# Antibody Fv swaps against a Methanothrix helix-turn-helix domain protein

Target, a helix-turn-helix domain protein from Methanothrix: MSSDKKAETRWWDGAVGHRYALEVLQHPLRRRMLILIANGIKETDQIAMKLGLAAPLAEYHLQMLEKALVIEQAEGGWGITPTGELYLEHVEAKR

Starting Fv, with each chain numbered sequentially: VH: QVQLQQSGPELVKPGASVKISCKASGYDITLRQMSWVKQRPGEGPEWIGRIFVLLDDTSSTGKFKDKATLTADKSSNTAYIHLSSLTSEDSAVYFCARQGSDGALLYWGQGTTLTVSS VL: DIQMTQSPASLSASVGEAVTITCRLSENVNSDLAWYQQKQGKSPQLLVYRASNLAEGVPSRFSGSGSGTQFSLKINSLQPEDFGTYYCQHTSKYPFTFGGGTKLEIK

Structure prediction before any mutation:
């Protein structure tokens, strides 16, 4: 399973990656998704149900969070990344 | 640094009610689920339930369904457990603890001792 | 509710020895098992989450293992500060029940 490592994307190279993640997380729905995932609600259909979304729309927003490197796919659904934990606390705590 | 500060010890009579507070600092309580745990002297911890403040959603064991009510106040960043119809069986230390994504409890309050005596 | 059986209920060991504590469950919880240490009069402290991951600041002499229905916590080269009571807890589905505990005493 670890023999197929993907090339690392450039959006984690400091200030650029940080700003992109903040821009993605400006959307209130995506912030709520991140909070759900951070609390173990990780399957797309469960996330969609909790937020009142059609599954394709939920998947679209989850893919944006994945591209921002704040969540990742894991066995059993979505998982929050260490970077996602950091942005979650910084974005929400400053409010 | 995350801290959970609980209200002080309570001495109450049987049949009364009590409300124990758990004030969070270092994070917003809407970001994480919070568990409540009971521990009687000489016994192991007993999970009471949890609250997810973001969703205004609670779960508790059947044993505590009619005994404990979990609430929170976002503006004061404080979670509460309300215990009703108290008996001597309710004498214990009560803890709040923040859940991680996997449900494990990394941050704990200092505990609140409840003594129910006639 | 998932039944949890922790063994042994108590044990005595000397500083420098290794000990193993086990937790058996009535249902498969995959790797959703945590271990805690509790000192007299204190809150429990997380040692291990998701079966085998050490919490931050926990010494490497602690290790967790297992999956499914049987898990172990091992403490290598016991230190004076390791004596106390140890609890397992599953986090697979509500309620998140605890084991009955293992009291580790100095011999």
């Amino acid at each position: 399973m670890s023999s197929d490592k993907k090339a690392e994307t450039r959006w984690w190279d400091g200030a650029v990656g940080h700003r992109y993640a903040l821009e993605v997380l400006q959307h209130p729905l995506r912030r709520r998704m991140l909070i759900l995932i951070a609390n173990g609600i990780k399957e797309t259909d469960q996330i969609a149900m909790k937020l009142g979304l059609a599954a394709p729309l939920a998947e679209y927003h989850l893919q944006m969070l994945e591209k921002a490197l704040v969540i990742e796919q894991a066995e059993g659904g979505w998982g929050i990344t260490p970077t996602g934990e950091l942005y979650l606390e910084h974005v929400e705590a400053k409010r | 640094q995350v801290q959970l500060q609980q209200s002080g010890p309570e001495l109450v009579k049987p049949g009364a009610s009590v409300k124990i507070s758990c004030k969070a600092s270092g994070y917003d309580i809407t970001l994480r689920q919070m568990s409540w745990v009971k521990q009687r002297p000489g016994e192991g911890p007993e999970w009471i339930g949890r609250i997810f403040v973001l969703l205004d959603d609670t779960s508790s064991t059947g044993k505590f369904k009619d005994k404990a009510t979990l609430t929170a106040d976002k503006s004061s960043n404080t979670a509460y457990i309300h215990l009703s119809s108290l008996t001597s069986e309710d004498s214990a230390v009560y803890f709040c603890a923040r859940q991680g994504s996997d449900g494990a409890l990394l941050y704990w309050g200092q505990g609140t001792t409840l003594t129910v005596s006639s | 509710d998932i039944q949890m059986t922790q063994s042994p209920a108590s044990l005595s060991a000397s500083v420098g020895e290794a000990v193993t504590i086990t937790c058996r469950l009535s249902e498969n919880v995959n790797s959703d098992l945590a271990w805690y240490q509790q000192k007299q009069g204190k809150s429990p402290q997380l040692l291990v989450y998701r079966a085998s991951n050490l919490a931050e600041g926990v010494p490497s002499r602690f290790s967790g293992s297992g999956s499914g229905t049987q898990f172990s916590l091992k403490i290598n080269s016991l230190q004076p500060e390791d004596f106390g009571t140890y609890y397992c807890q599953h986090t697979s589905k509500y309620p998140f029940t605890f084991g009955g505990g293992t009291k580790l005493e100095i011999k």

All structures and binding effects described here were predicted by computation, and none was measured.

## CDR-H2 and CDR-H3 around the target's Asn39

The first round, VH p.Phe52Tyr/p.Arg98Tyr, gave a far poorer predicted binder than the starting design. VH Phe52 had rested against the target's Ile35, Leu36, Asn39 and Ile41, while VH Arg98 formed a salt bridge with its Glu89. The variant could not be placed reliably, so its contacts could not show which swap was responsible.

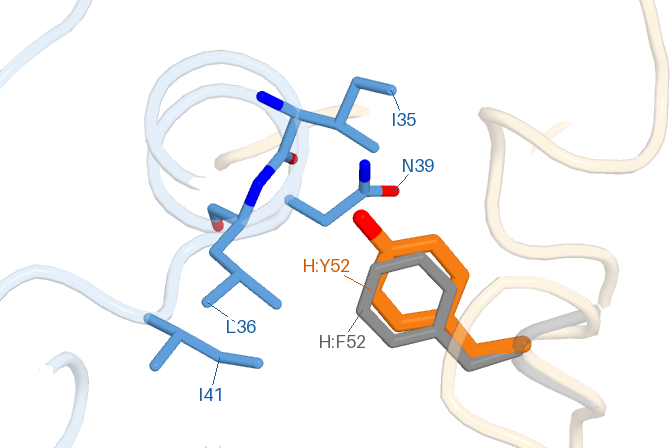
VH p.Phe52Tyr is overlaid on the earlier pose near target Ile35, Leu36, Asn39 and Ile41, with the old side chain gray, the new one orange and the target's residues blue. Here and below, any dashes link polar atoms that lie close in one sampled model; some don't hold up in repeat predictions, and the text doesn't count them.

On its own, VH p.Phe52Trp was computed to be strongly unfavorable. Again no trustworthy pose emerged. The larger indole may not have fitted the mostly hydrophobic patch that held the phenyl ring, and the starting design stayed in place.

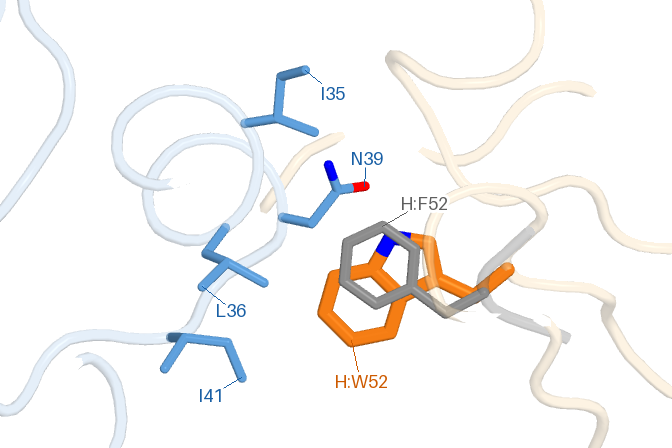
VH p.Phe52Trp is shown with target Ile35, Leu36, Asn39 and Ile41.

VH p.Gly103Leu was expected to help, and the variant became the current lead. The glycine had made no lasting contact, and the leucine only grazed the target's Asn39. Nearby, however, VH Ser101 gained hydrogen bonds to the target's Ala38 backbone and Glu85. Replacing a flexible glycine may have settled CDR-H3 into a useful shape.

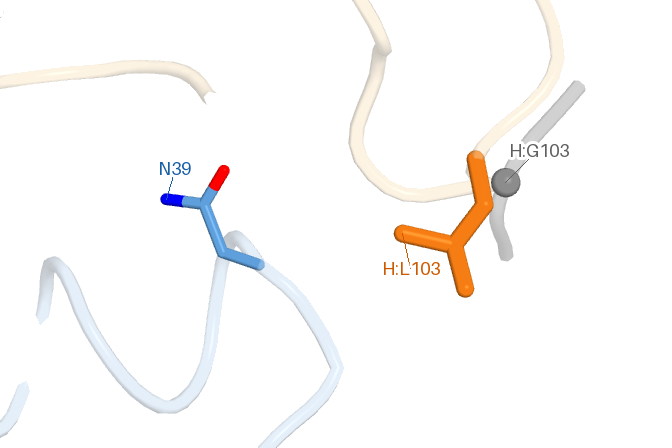
VH p.Gly103Leu is shown beside target Asn39.

Next came VH p.Asp28Glu/p.Phe52Leu, a poorer predicted binder than the current lead. VH Glu28 lost the aspartate's faint contacts with target Glu92 and Arg95. VH Leu52 still reached target Ile35 and Asn39 but missed Leu36 and Ile41, and VH Ser101 let go of the Ala38 backbone. A new salt bridge from VH Asp57 to target Lys50 and closer packing by VH Leu103 apparently did not compensate.

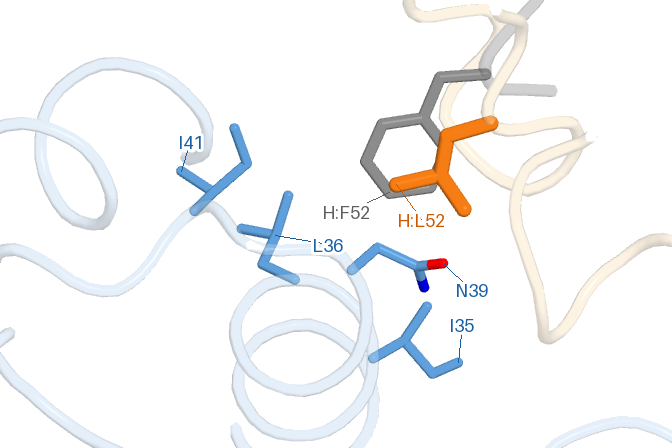
VH p.Phe52Leu is shown with target Ile35, Leu36, Asn39 and Ile41.

## The edges of CDR-H1 and CDR-H2

The pair VH p.Asp28Asn/p.Asp57Glu was computed to be favorable, and both swaps were carried forward. VH Asp57 had only brushed the target's Lys50, whereas the longer glutamate formed a salt bridge with it. VH Asn28 stayed loosely beside target Glu92 and Arg95 and also brushed Ala93. The salt bridge was the more obvious explanation, but removing a negative charge near Glu92 could have contributed.

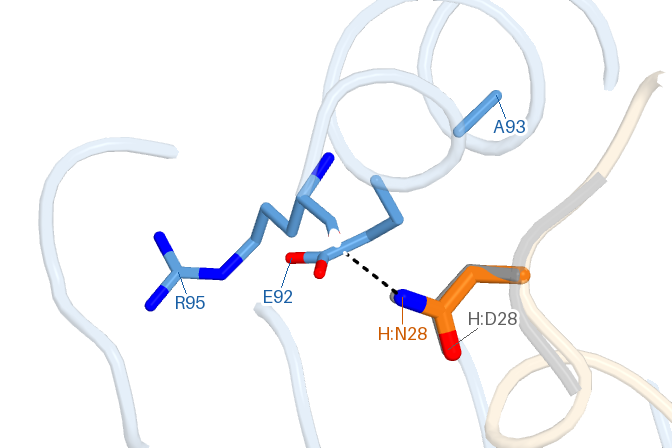
VH p.Asp28Asn is shown with target Glu92, Ala93 and Arg95.

With VH p.Tyr27Lys/p.Leu31Pro, the Fv became a much poorer predicted binder. VH Lys27 lay against target Glu89, where the tyrosine had only skimmed Ala93. VH Pro31 kept most of the leucine's contacts, including those with target Ile35 and Leu88, but lost Ala93. VH Gln33 also lost its backbone hydrogen bond to target Asn39. Proline may have strained CDR-H1, though these modest changes did not fully explain so large a drop.

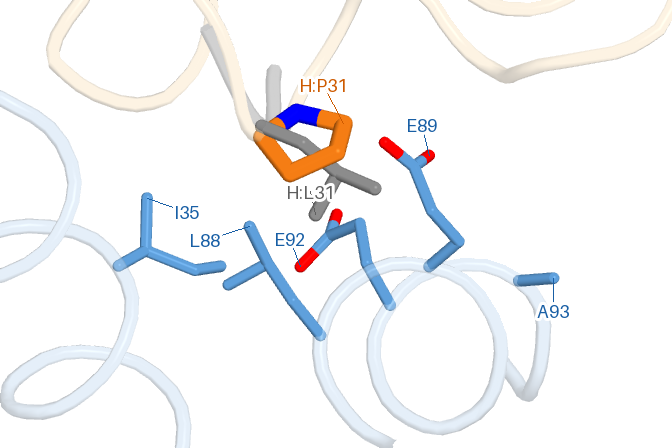
VH p.Leu31Pro is shown with target Ile35, Leu88, Glu89, Glu92 and Ala93.

The single swap VH p.Leu54Phe produced a better predicted binder, which took over as the current lead. The leucine in CDR-H2 had packed against target Arg32 and Ile35. The ring kept both and extended to Leu36, probably covering more of that helix's nonpolar face. VH Ser101 also settled against target Ala38.

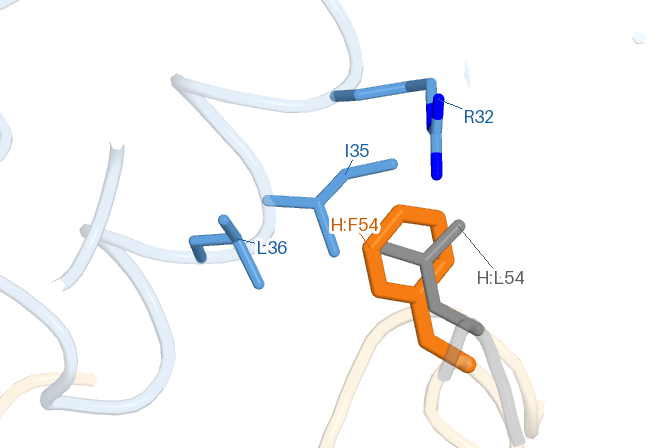
VH p.Leu54Phe is shown with target Arg32, Ile35 and Leu36.

## CDR-H1 and CDR-H2 across the target's helices

VH p.Asn28Ser/p.Arg32His was expected to hurt. VH Arg32 had donated a hydrogen bond to the target's Ala38 backbone and paired with Glu85. Histidine, shorter and mostly neutral, did neither and merely brushed Asn39 and Leu88. VH Ser28 had no stable contact, and VH Ser101 lost its bond to Ala38, although VL Asn30 gained packing against target Glu75. Losing the arginine was the likelier cause, since VH Asn28 had hardly been engaged.

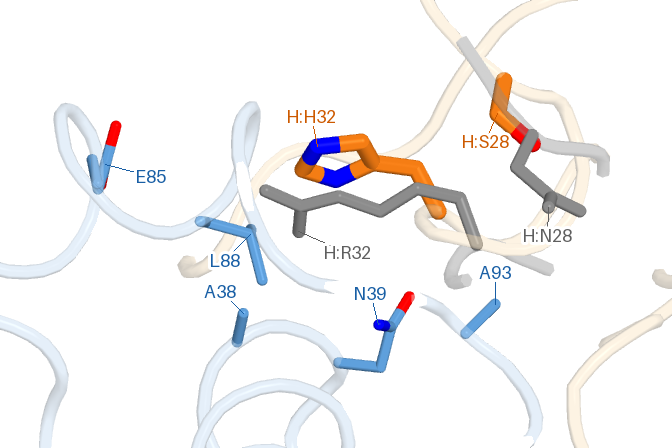
VH p.Asn28Ser/p.Arg32His is shown with target Ala38, Asn39, Glu85, Leu88 and Ala93.

The following round, VH p.Leu31Asp/p.Phe54Leu, was computed to be unfavorable. VH Asp31 kept the backbone hydrogen bond to target Asn39, but gave up the leucine's packing on Ile35, Glu92 and Ala93 and put a negative charge beside Glu92. VH Leu54 touched the same residues as the phenylalanine, while VH Ser101 no longer packed against target Ala38. Both charge repulsion and the reversal of an earlier gain plausibly mattered.

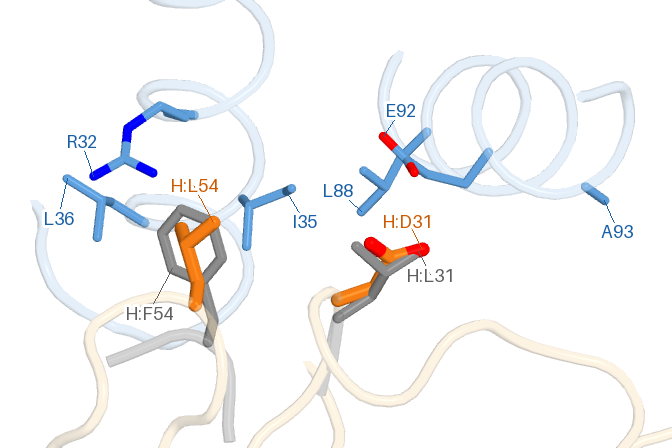
VH p.Leu31Asp/p.Phe54Leu is shown with target Arg32, Ile35, Leu36, Leu88, Glu92 and Ala93.

VH p.Leu31Asp/p.Phe54Trp made a far poorer predicted binder. VH Asp31 again sat close to the like charge of target Glu92. VH Trp54 added target Leu51 to the phenylalanine's contacts, but the pose shifted and VH Leu55 came off target Leu36. CDR-H1 picked up contacts with target Glu92 and Arg95, to no net benefit. Since the previous round also carried VH Asp31, the deeper drop suggested that tryptophan was too bulky here, at least in this pairing.

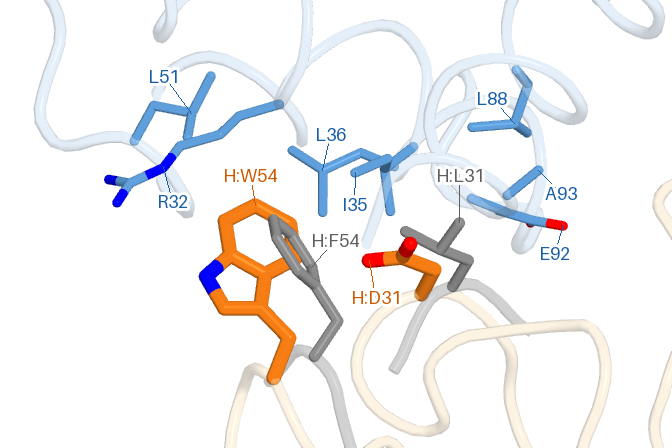
VH p.Leu31Asp/p.Phe54Trp is shown with target Arg32, Ile35, Leu36, Leu51 and Glu92.

## The loops surrounding the target's Ala38 and Asn39

Tried alone, VH p.Phe52Tyr was expected to hurt badly. The tyrosine still packed against target Leu36, Asn39 and Ile41, and it formed hydrogen bonds to Asn39 and the Ile35 backbone, but lost the packing on Ile35. Burying a hydroxyl in this snug site may have cost more than those bonds returned. This swap could therefore have been enough to explain the first round.

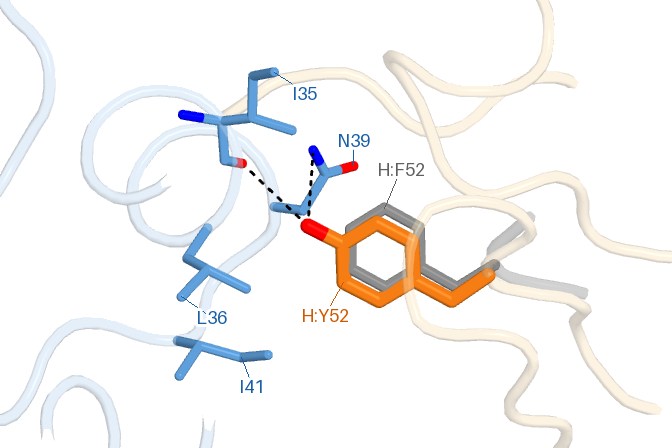
VH p.Phe52Tyr is shown with target Ile35, Leu36, Asn39 and Ile41.

VH p.Leu103Ser yielded a poorer predicted binder. In the current lead the leucine lay against target Asn39, whereas the serine made no persistent contact. The VH Ser101 hydrogen bonds to target Ala38 and Glu85, which had arrived with the leucine, disappeared too. Both glycine and serine thus seemed too small to support this arrangement of CDR-H3.

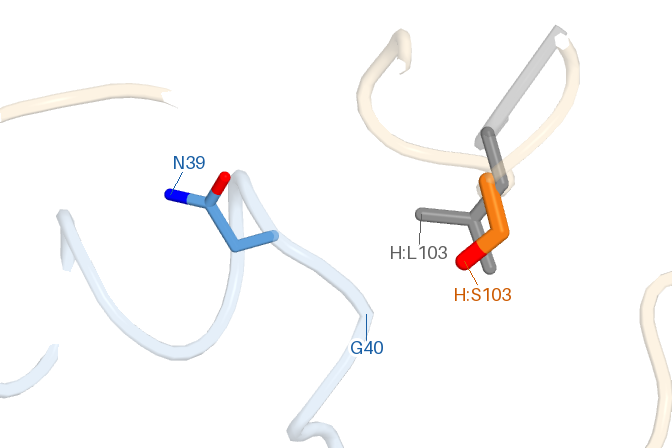
VH p.Leu103Ser is shown with target Asn39 and Gly40.

Together, VH p.Leu31Ile/p.Gly100Ala were computed to be favorable and entered the current lead. VH Ile31 kept the contact with target Ile35 and the backbone bond to Asn39, while exchanging Glu92 and Ala93 for hydrophobic Leu88. VH Ala100, like the glycine, only skimmed target Ala38. VH Arg32 and VH Arg98 both regained salt bridges to target Glu89. Better nonpolar packing or a stiffer CDR-H3 could have been responsible, as neither swap was tested alone.

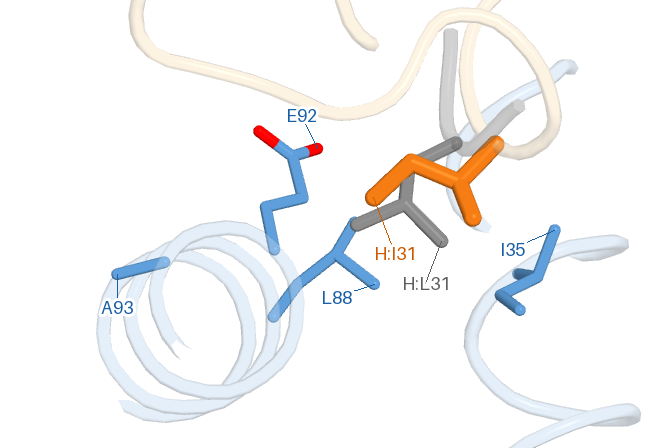
VH p.Leu31Ile is shown with target Ile35, Leu88, Glu92 and Ala93.

VH p.Gln33Asn left predicted binding essentially unchanged and was not kept. The glutamine had packed against target Asn39 and bonded to its backbone. The shorter amide gave up those contacts but made another hydrogen bond to Asn39, and the bond from its own backbone survived. VH Leu103 gained packing on target Gly40 while VH Ser101 lost its bond to Ala38, so the changes seemed to cancel.

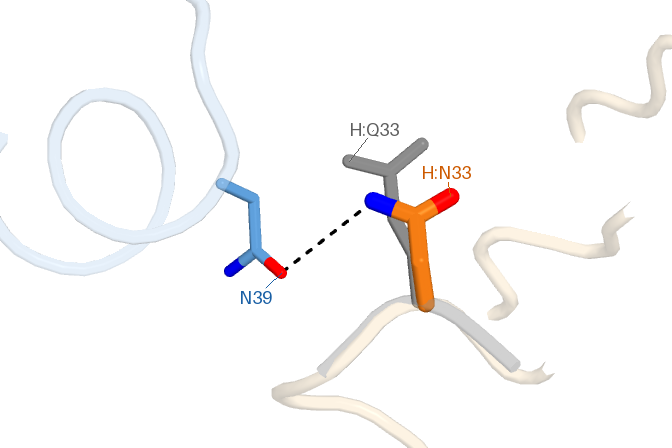
VH p.Gln33Asn is shown beside target Asn39.

The combination VH p.Gln33Thr/VL p.Asn30Tyr was computed to be roughly neutral, leaving the current lead as it was. VH Thr33 bonded to target Asn39 much as asparagine had, with the same gain at VH Leu103 and loss at VH Ser101. VH Asn28 moved against target Ala93. In CDR-L1, VL Tyr30 stayed as marginal to target Glu75 as the asparagine, so the larger side chain apparently found little to grip.

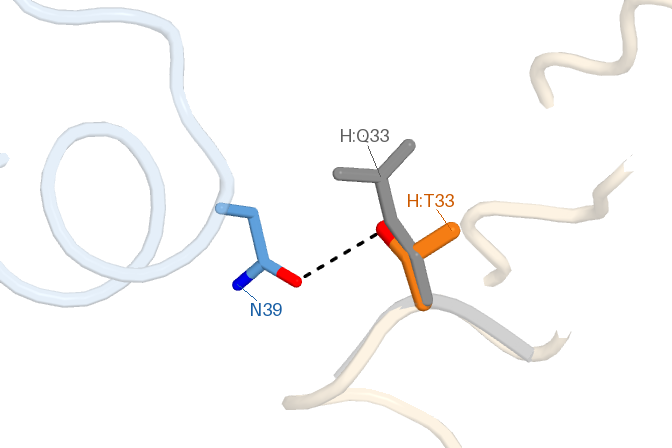
VH p.Gln33Thr is shown beside target Asn39.

## The patch around the target's Ile35 and Leu36

VH p.Ile31Trp/p.Phe52Asn was computed to be highly unfavorable. VH Trp31 left target Ile35 and lay against Leu88, Glu89 and Ala93, while the small, polar VH Asn52 only grazed Asn39 and Ile41. The pose shifted, and the salt bridges to target Glu89 broke. Despite new CDR-H1 contacts with target Ala38 and Asn39, added bulk at one position and lost hydrophobic surface at the other probably unseated the Fv.

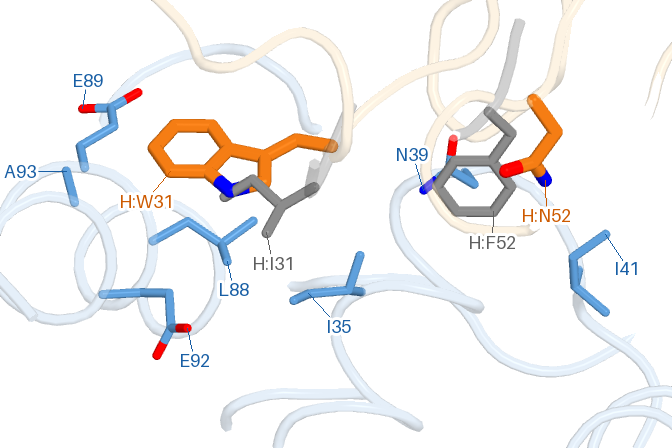
VH p.Ile31Trp/p.Phe52Asn is shown with target Ile35, Asn39, Ile41, Leu88, Glu89 and Ala93.

Another poorer predicted binder came from VH p.Phe54Ile/p.Leu55His. VH Ile54 reached only target Ile35, losing Arg32 and Leu36, and VH Ser101 lost its packing on target Ala38. VH His55 kept the leucine's contacts with target Leu36 and Lys50. The contacts pointed to the missing ring at VH position 54, though the more polar histidine could have shared the blame.

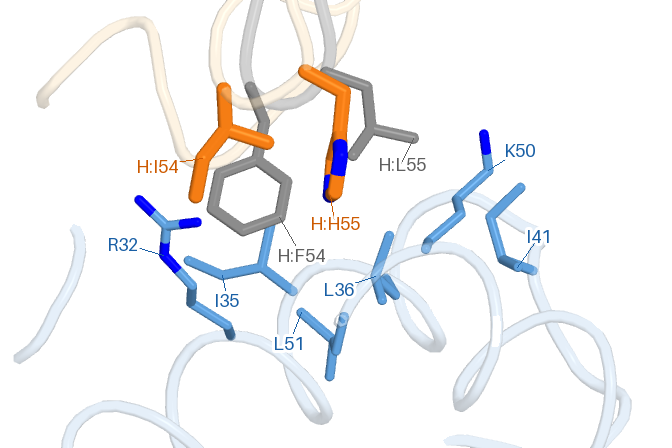
VH p.Phe54Ile/p.Leu55His is shown with target Arg32, Ile35, Leu36 and Lys50.

VH p.Phe52Leu/p.Phe54Met was also expected to hurt. VH Met54 preserved the contacts with target Arg32, Ile35 and Leu36, but VH Leu52 retained only Asn39. VH Gln33 lost its bond to the target's Asn39 backbone, and VH Ser101 disengaged from Ala38, whose backbone bonded to VH Gln99 instead. As in the earlier round with VH Leu52, leucine seemed unable to fill the ring's space.

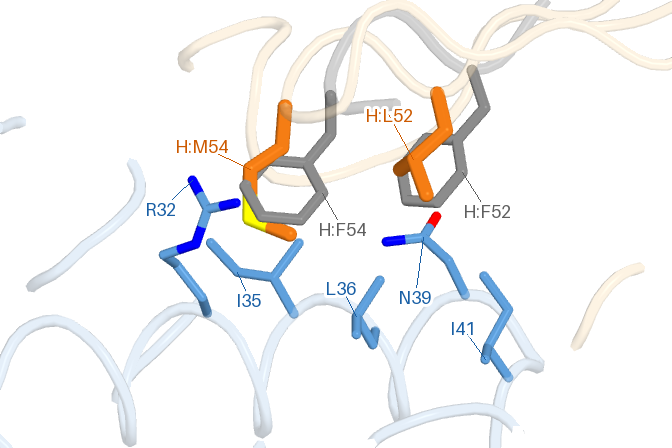
VH p.Phe52Leu/p.Phe54Met is shown with target Arg32, Ile35, Leu36, Asn39 and Ile41.

## The whole interface

The best design carried VH p.Asp28Asn/p.Leu31Ile/p.Leu54Phe/p.Asp57Glu/p.Gly100Ala/p.Gly103Leu, with VL unchanged. It was a far better predicted binder than the starting Fv, and its interface was modelled with confidence.

Its sequence: VH: QVQLQQSGPELVKPGASVKISCKASGYNITIRQMSWVKQRPGEGPEWIGRIFVFLDETSSTGKFKDKATLTADKSSNTAYIHLSSLTSEDSAVYFCARQASDLALLYWGQGTTLTVSS VL: DIQMTQSPASLSASVGEAVTITCRLSENVNSDLAWYQQKQGKSPQLLVYRASNLAEGVPSRFSGSGSGTQFSLKINSLQPEDFGTYYCQHTSKYPFTFGGGTKLEIK

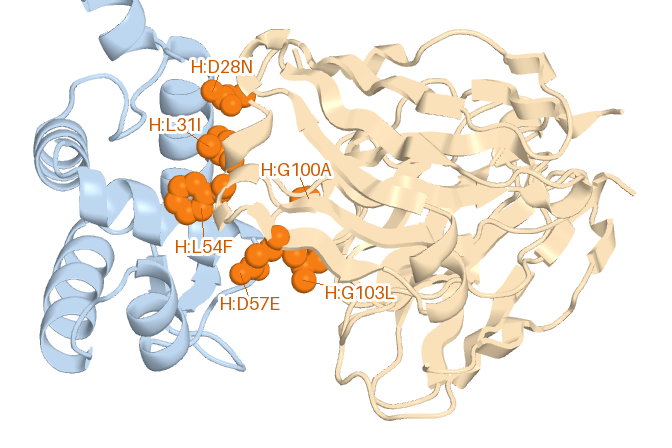
The final complex is shown with the target pale blue, the binder pale orange and the side chains that differ from the start as orange spheres.

The predictions favored a closely fitted hydrophobic cover over the target's Ile35, Leu36 and Ile41. Phenylalanine did best at VH positions 52 and 54, flanked by VH Leu55 and by VH Ile31, which also reached target Leu88. VH position 52 looked especially strict, since every variant that changed it fared worse.

Around the target's Ala38 and Asn39, the models favored hydrogen bonds from CDR-H1 and VH Ser101, with leucine at VH position 103 apparently supporting CDR-H3. VH position 33 tolerated glutamine, asparagine or threonine. The preferred designs also matched the surrounding charges, placing VH Arg32 against target Glu85 and Glu89, VH Arg98 against Glu89, and VH Glu57 against Lys50.

The predictions argued against tyrosine or tryptophan at VH position 52 and against glycine or serine at VH position 103. With less certainty, because the swaps came in pairs, they also disfavored aspartate, proline or tryptophan at VH position 31, replacing either phenylalanine with another hydrophobic residue, and giving up VH Arg32. Extra contacts were no guarantee of better predicted binding, particularly when a bulky swap came with a shifted pose.